# Side-chain replacements in a minibinder for corrinoid adenosyltransferase

The target is corrinoid adenosyltransferase from Clostridiaceae.

Target sequence: MGIVTKTGDKGTTGTLGGERVLKSSPLIELNGQIDELNSSLGYLCSLIDEGAEFTRKKEITDFIRYIQNGLYNMGSEISSKYEVLRFNESHPKLLEEKIDELTSLMPEQTHFILFSGTRQATYTHVTRSLARRAERQYVRYLLEEEIETFPQSYMFLNRLSDYLFTLARYLNQELGGTEITTTAWK

Starting binder sequence: LQEQYQAKFQELLDNMAEQSIVFQKGGSREEQQANRERFTARIQELLEQLHALLRAFKEQARREQ

This is the structural model for those sequences.
């Protein structure tokens, strides 16, 4: 289904009878990708809940719920055109602290790895790729809306992909998954 | 101007990809924090440059009316 408007879609403004019908706006695309990411986090929690026990299992699933609530607030902030700010510096900072915490529980990584291992770890990498896609869409949205300084919600999304990388490594460690070192082809 | 914008936008996407690759290499906590700060500063700089190009494009279009 397309949308034909008199207010103008960028690149198709001016006529109702000859306009190409657009499927979505940049705002709708961004909110859709945030929603998709949030749904992926929900599935990740289900995978973790259904799996073997490990020491920090509840702490991690609770933090994923915190991230999901953060994504809800990100959508709300964006949809209000930042009239009400939901994020401050503490939010991306907490993600950085959680990265550091999980990293301290693992051997130092010295090699590139393939995205392999348990179902929980590999799906975390799927979620990570969705976070990276949403981040790119957020940049497109900021440019279209002429927002010249990155909001703290953007910084949260930027840190989220690194947290998910770290979480996938941690899940492999705790659930017995194998990390496979990459090799260069010649 | 449009070619300059597209090139600058690609540079922003490349910087986002490089940030991910650098993080995936691993490293000390200090190195990770320094890299995070460096890439954040670079992304902000690129965003500002893209907005400057958009303003120049709008100004050129206005003058040509």
């Amino acid at each position: 289904m397309g949308i034909v408007t008199k207010t103008g879609d960028k690149g198709t403004t001016g006529t109702l009878g000859g306009e190409r019908v657009l499927k979505s706006s940049p705002l709708i695309e961004l909110n859709g990708q945030i929603d998709e990411l949030n749904s992926s986090l929900g599935y990740l929690c289900s995978l973790i809940d259904e799996g073997a026990e490990f020491t920090r299992k509840k702490e991690i699933t609770d933090f994923i719920r915190y991230i999901q609530n953060g994504l809800y607030n990100m959508g709300s902030e964006i949809s209000s055109k930042y009239e009400v700010l939901r994020f401050n510096e503490s939010h991306p900072k907490l993600l950085e602290e959680k990265i550091d915490e999980l990293t301290s529980l693992m051997p130092e990584q010295t090699h590139f790895i393939l995205f392999s291992g348990t179902r929980q770890a590999t799906y975390t990498h799927v979620t990570r790729s969705l976070a990276r896609r949403a981040e790119r869409q957020y940049v497109r949205y900021l440019l279209e809306e002429e927002i010249e300084t990155f909001p703290q919600s953007y910084m949260f999304l930027n840190r989220l992909s690194d947290y998910l990388f770290t979480l996938a490594r941690y899940l492999n460690q705790e659930l017995g998954g194998t990390e496979i070192t990459t090799t260069a082809w010649k | 101007l449009q070619e300059q914008y597209q090139a600058k936008f690609q540079e922003l996407l490349d910087n986002m990809a490089e940030q991910s690759i650098v993080f995936q290499k691993g490293g000390s906590r200090e190195e990770q924090q320094a890299n995070r700060e460096r890439f954040t500063a670079r992304i902000q700089e690129l965003l500002e440059q893209l907005h400057a190009l958009l303003r120049a494009f709008k100004e050129q279009a206005r003058r040509e009316q």

All structures and binding outcomes here are computed predictions, not measurements.

## Trial 1: Gln19, Phe23 and Gln44

The starting binder takes leucine in place of Gln19, tyrosine in place of Phe23 and isoleucine in place of Gln44. Gln19 hydrogen-bonds to target Asn158, Phe23 rests against target Ile99, Asp162 and Phe165, and Gln44 bonds to the target backbone at Glu148 and Phe150.

Together, the replacements greatly weaken predicted binding, so the start remains the running best. Tyrosine keeps the ring's contacts, but leucine and isoleucine cannot make the glutamines' hydrogen bonds, a likely cost.

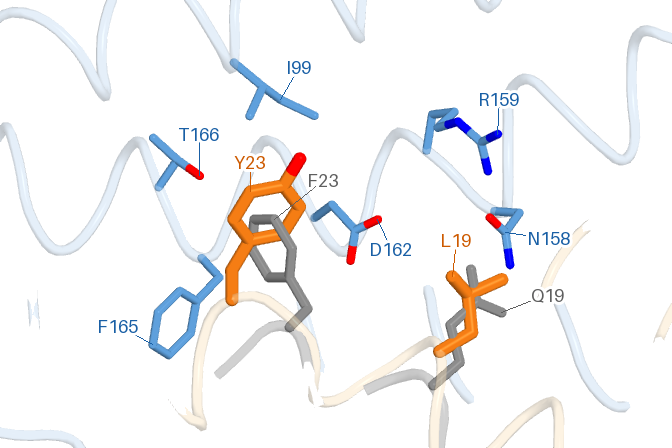
Tyrosine in place of Phe23 and leucine in place of Gln19 near target Asn158, Asp162 and Phe165, with old side chains gray, new ones orange and target residues blue. Each close-up shows one of several predicted models, with close polar atoms joined by dashes; the text counts only contacts that most of the models share.

## Trial 2: Gln6 and Phe57

Next come aspartate in place of Gln6 and serine in place of Phe57. Neither original residue touches the target steadily.

The pair is expected to improve binding and is carried forward. Ser57 bonds to the backbone of target Ile3, while binder Gln2, Tyr5 and Leu54 gain contacts nearby. Engaging the target's N-terminus may help, though neither replacement is tested alone.

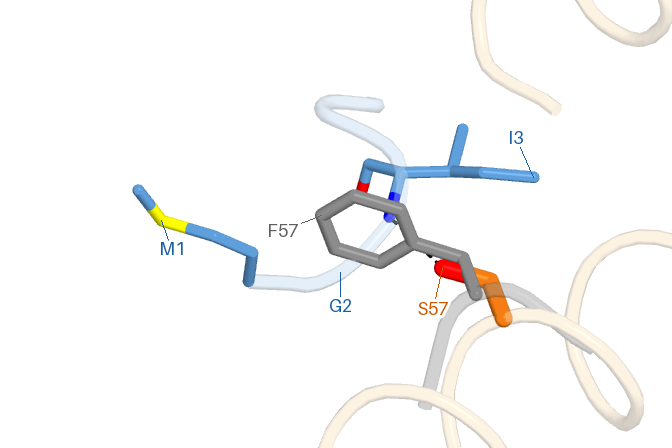
Serine in place of Phe57 near target Gly2 and Ile3.

## Trial 3: Tyr5, Phe23 and Leu47

This variant has alanine in place of Tyr5, lysine in place of Phe23 and isoleucine in place of Leu47. On the target, the originals respectively touch Ile3 and Thr5, the Ile99 patch, and Leu143 plus residues 148–150.

The predicted verdict is an impaired binder. Lysine bonds to target Thr166 but leaves Ile99, alanine loses contact, and isoleucine keeps only target Phe150. Reduced packing probably outweighs the new bond.

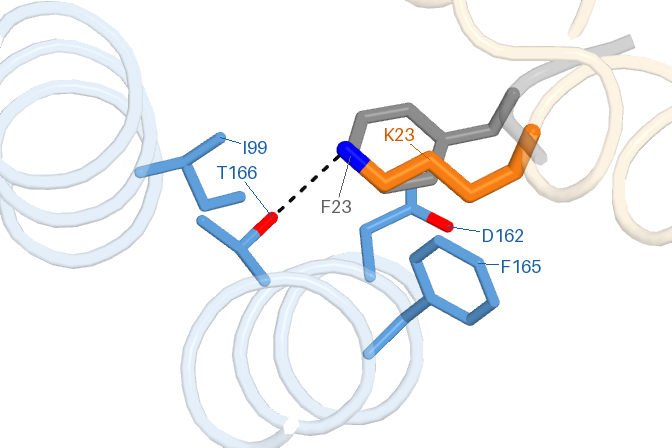
Lysine in place of Phe23 near target Ile99, Asp162 and Thr166.

## Trial 4: Gln24 and Arg36

Tryptophan goes in place of Gln24, which touches target Phe112 and Phe165, and asparagine in place of Arg36, which lies against target Glu96 and Arg159.

Modelled affinity declines. Tryptophan additionally reaches target Phe115 and Arg128, and asparagine hydrogen-bonds to both of arginine's neighbors. Binder Thr40 loses its bond to target Arg159, but the contacts offer no clear explanation.

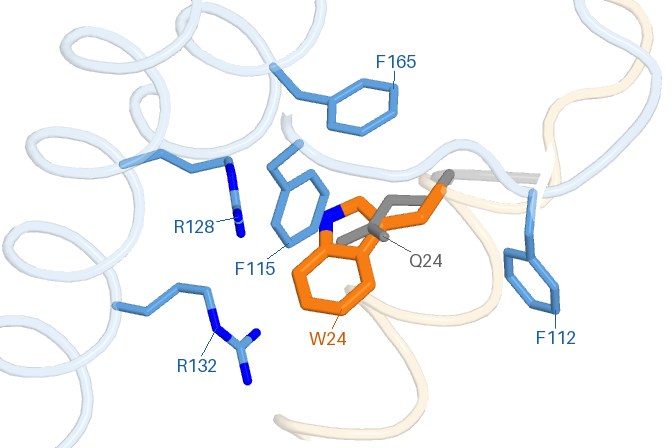
Tryptophan in place of Gln24 near target Phe112, Phe115 and Arg128.

## Trial 5: Thr40 and Leu50

Here the binder has glutamine in place of Thr40, which contacts target Met155 and Arg159, and isoleucine in place of Leu50, which touches target Leu143.

The variant underperforms the running best in predicted binding. Both new residues keep the same partners, leaving the decline unexplained.

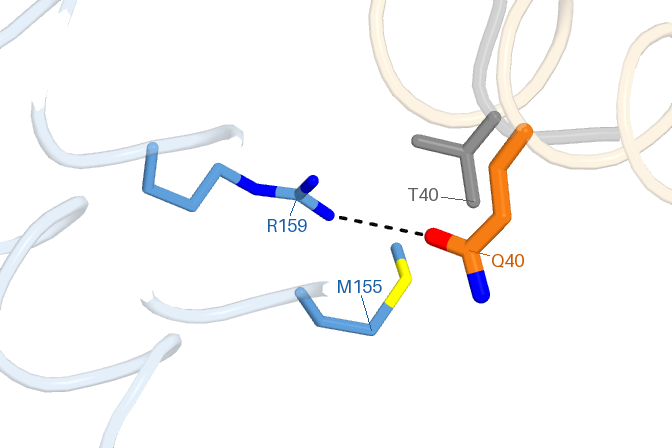
Glutamine in place of Thr40 near target Met155 and Arg159.

## Trial 6: Ser20 and Phe23

The replacements are glutamate in place of Ser20, which hydrogen-bonds to target Arg132, and histidine in place of Phe23, the ring against target Ile99, Asp162 and Phe165.

They strengthen predicted binding, and both join the running best. Glutamate forms salt bridges with target Arg128 and Arg132. Histidine stays against target Phe165 and bonds to the backbone of Asp162. Either new polar interaction could be responsible.

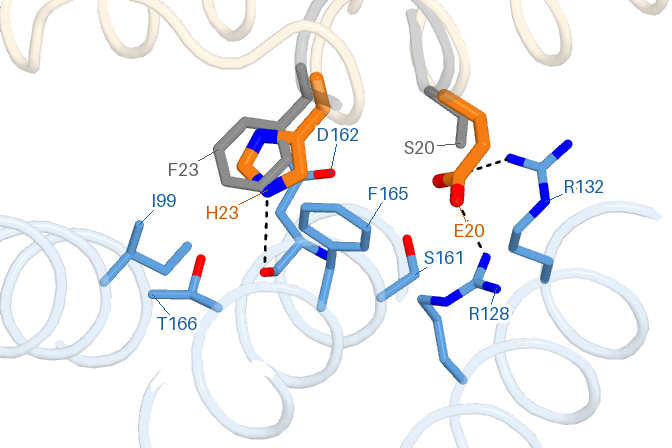
Histidine in place of Phe23 and glutamate in place of Ser20 near target Arg128, Arg132 and Asp162.

## Trial 7: Ile21 and Leu50

This trial puts alanine in place of Ile21, which leans on target Phe112, and phenylalanine in place of Leu50, beside target Leu143.

The pair is expected to weaken binding. Phenylalanine retains leucine's contact, but alanine only grazes the target's ring, suggesting a loss of useful hydrophobic cover.

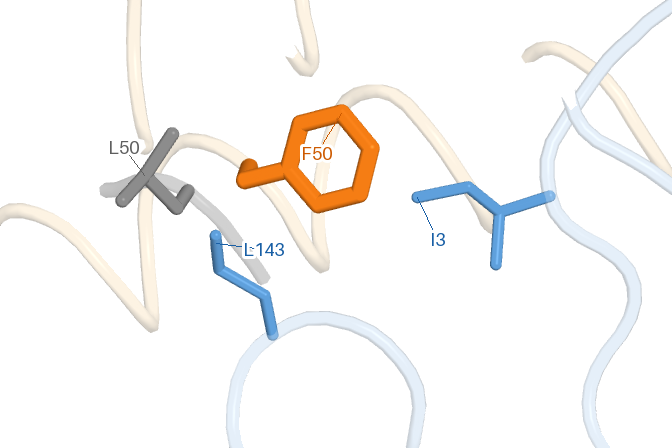
Phenylalanine in place of Leu50 near target Ile3 and Leu143.

## Trial 8: Gln2 and Gln19

Threonine goes in place of Gln2, which contacts target Ile3 and Val4, and glutamate in place of Gln19, the partner of target Asn158.

The computed verdict is a severely impaired binder. Glutamate keeps the hydrogen bond but brings negative charge near target Glu135 and Asp162, while threonine has no steady contact. Repulsion and lost contact may both contribute.

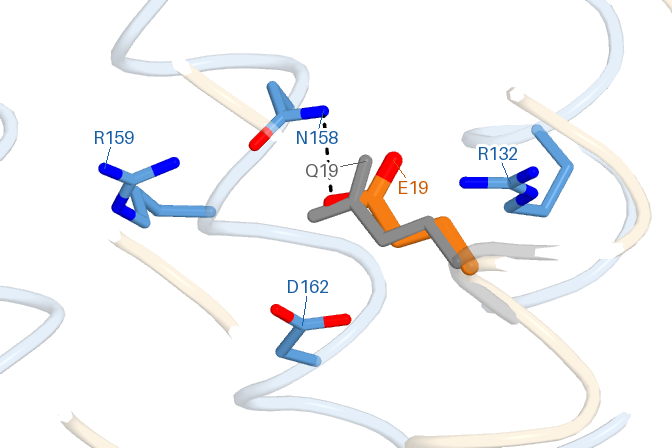
Glutamate in place of Gln19 near target Asn158 and Asp162.

## Trial 9: Phe9, Leu47 and Leu50

Three residues touching target Leu143 change: tyrosine in place of Phe9, alanine in place of Leu47 and methionine in place of Leu50.

Predicted affinity falls. Methionine keeps its contact, but tyrosine gives up target Arg140 and alanine no longer reaches Leu143. Thinner packing is a plausible cause.

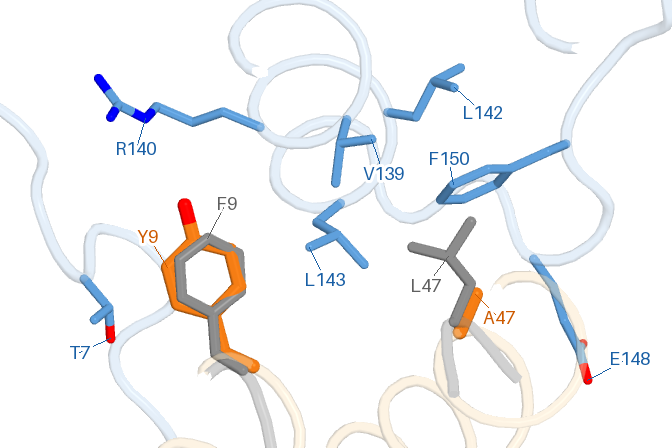
Alanine in place of Leu47 and tyrosine in place of Phe9 near target Arg140, Leu143 and Phe150.

## Trial 10: Leu54 and Arg55

The binder takes isoleucine in place of Leu54, which touches target Ile3, Thr5 and Leu143, and lysine in place of Arg55, which pairs with target Glu148.

Modelled binding parallels the running best, which stays unchanged. Isoleucine trades target Ile3 for Glu146 and lysine preserves the salt bridge, so similar chemistry seems sufficient.

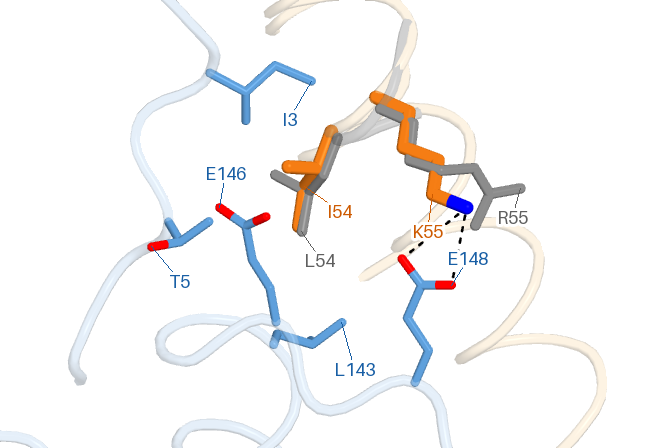
Isoleucine in place of Leu54 and lysine in place of Arg55 near target Leu143, Glu146 and Glu148.

## Trial 11: Glu20 and Gln44

Next is tryptophan in place of Glu20, the partner of target Arg128 and Arg132, with asparagine in place of Gln44, against target Phe150.

These replacements sharply weaken predicted binding. Asparagine keeps its contact, and tryptophan touches both arginines and target Phe115 without salt bridges. A bulky ring may suit this charged site poorly.

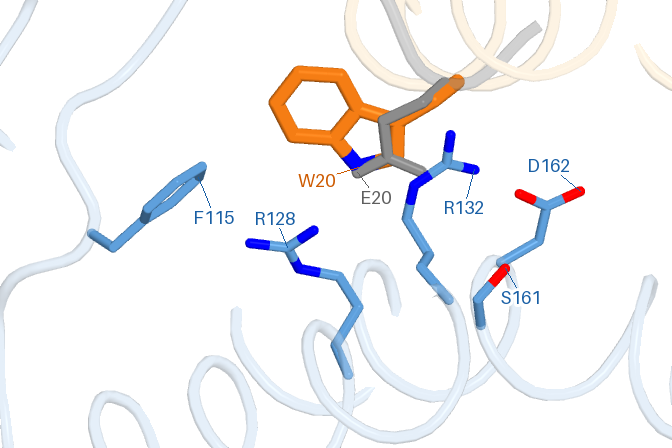
Tryptophan in place of Glu20 near target Phe115, Arg128 and Arg132.

## Trial 12: Gln2 and Glu20

This variant carries glutamate in place of Gln2 and proline in place of Glu20. The originals engage the target's N-terminus and arginine pair, respectively.

Binding is expected to be far weaker. Glu2 loses contact, and Pro20 merely rests on target Arg132. Proline also lacks a backbone hydrogen-bond donor, so it may strain the binder's first helix.

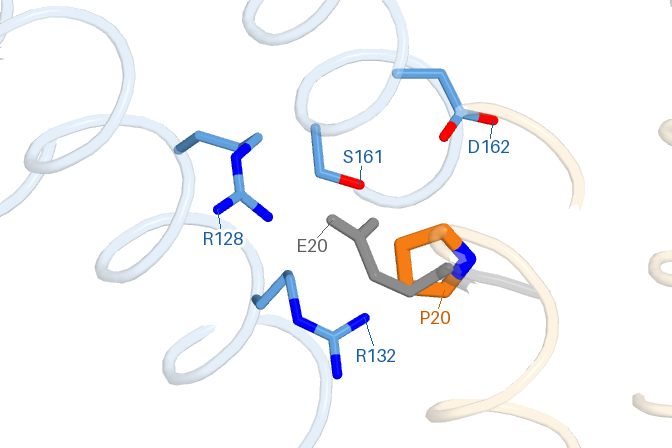
Proline in place of Glu20 near target Arg128 and Arg132.

## Trial 13: His23, Arg36 and Thr40

Valine goes in place of His23, aspartate in place of Arg36 and leucine in place of Thr40. The originals make polar links to target Asp162, Asp100 and Arg159, respectively.

The prediction is a much poorer binder. All three links disappear, which probably matters. Aspartate gains a salt bridge to target Arg159 but sits near the target's like-charged Asp162.

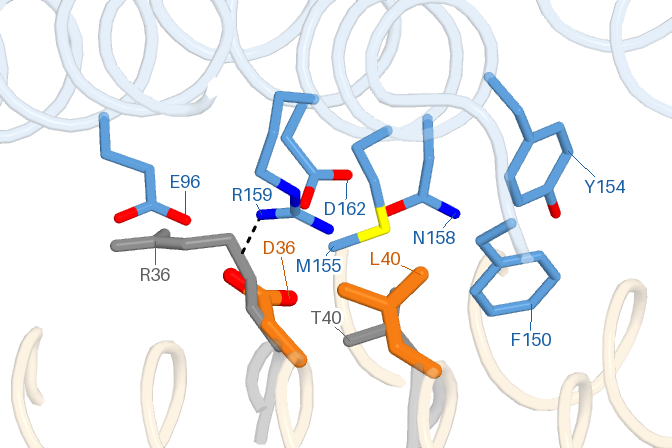
Aspartate in place of Arg36 and leucine in place of Thr40 near target Met155, Arg159 and Asp162.

## Trial 14: Glu18, His23 and Lys25

Glutamine stands in place of Glu18, His23 and Lys25. The first has no steady contact, the second meets target Asp162 and Phe165, and the third touches target Phe112.

Computed affinity holds steady, and the running best is retained. Gln18 stays free, Gln25 keeps its contact, and Gln23 touches only target Asp162. Histidine's ring and hydrogen bond appear dispensable in this combination.

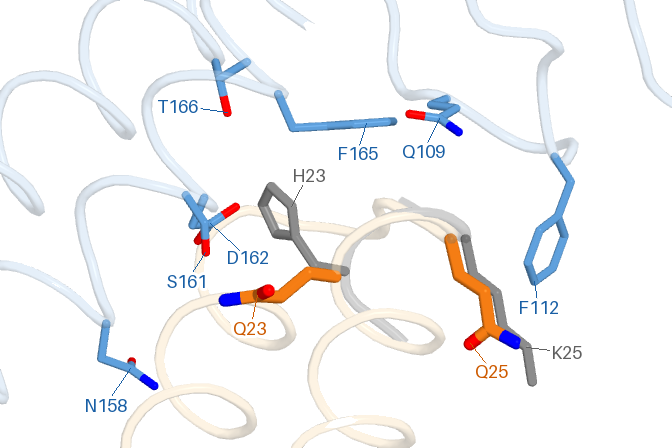
Glutamine in place of His23 and Lys25 near target Phe112, Asp162 and Phe165.

## Trial 15: Gln44, His51 and Ser57

The binder takes methionine in place of both Gln44 and Ser57, and phenylalanine in place of His51. Gln44 touches target Phe150, while His51 and Ser57 bond to the target backbone at Ile147 and Ile3, respectively.

Predicted binding matches the running best without displacing it. Met44 keeps its contact and Met57 has none. Phenylalanine spreads onto target Leu142 and Ile147, perhaps offsetting the lost bonds.

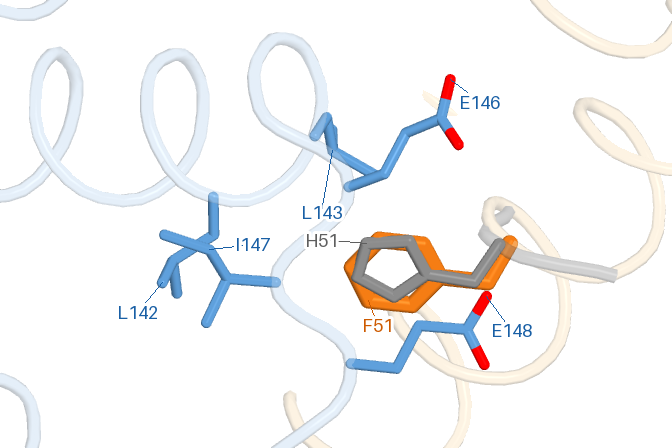
Phenylalanine in place of His51 near target Leu142, Leu143 and Ile147.

## Trial 16: Glu20, Arg29 and Ser57

Serine returns in place of Glu20, with isoleucine in place of Arg29 and methionine in place of Ser57. The outgoing residues contact the target's arginine pair, Asp100 and Ile3, respectively.

The combination strengthens predicted binding and is carried forward. Serine hydrogen-bonds to target Arg132, methionine has no steady contact, and isoleucine lies across target Asp100, Thr103 and Ser104. That broader packing may help, though its effect is not isolated.

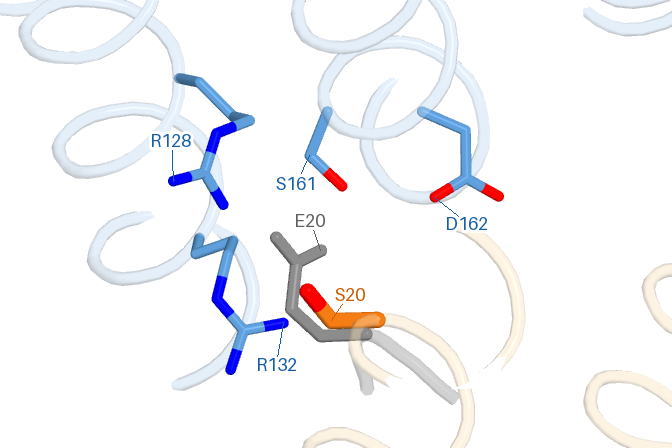
Serine in place of Glu20 near target Arg128, Arg132 and Asp162.

## Trial 17: Met16 and His51

Valine goes in place of Met16, which spans target Glu135, Arg136 and Val139, and arginine in place of His51, against target Leu143 and the adjoining loop.

The pair is expected to weaken binding. Valine reaches only target Glu135, while arginine bonds to the loop's backbone but leaves Leu143. The added bonds apparently fail to repay the lost packing.

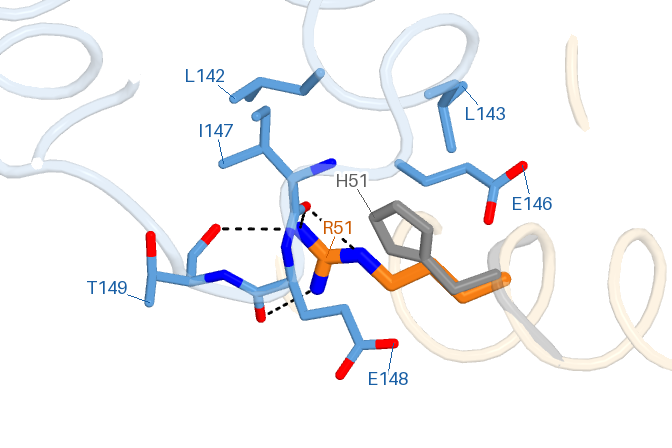
Arginine in place of His51 near target Leu143, Ile147, Glu148 and Thr149.

## What this target wants

The overall best design comes from trial 16, with far better predicted binding than the start. It has aspartate in place of Gln6, histidine in place of Phe23, isoleucine in place of Arg29 and methionine in place of Phe57.

Final sequence: LQEQYDAKFQELLDNMAEQSIVHQKGGSIEEQQANRERFTARIQELLEQLHALLRAMKEQARREQ

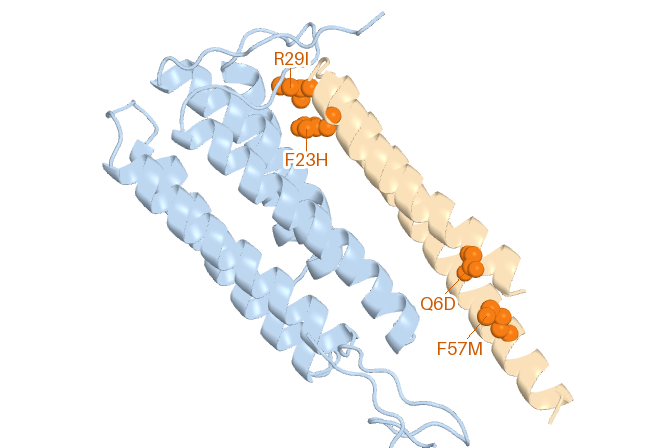
The final complex, with the target pale blue, the binder pale orange and side chains that differ from the start as orange spheres.

Because replacements come in groups, preferences at single positions remain inferences. The predictions favor substantial hydrophobic side chains at binder positions 9, 16, 47 and 50, around target Val139, Leu143 and Phe150, with a ring at binder position 51. They also favor isoleucine at 21 against target Phe112, and at 29 against target Thr103.

Among polar contacts, the predictions favor binder Gln19 for target Asn158, Arg36 for target Asp100 and Thr40 for target Arg159. Serine or glutamate suits binder position 20, and histidine or glutamine suits 23.

They argue against leucine or negative charge at 19, tryptophan or proline at 20, shortening the hydrophobic contact residues, and removing the polar links at 23, 36 and 40 together.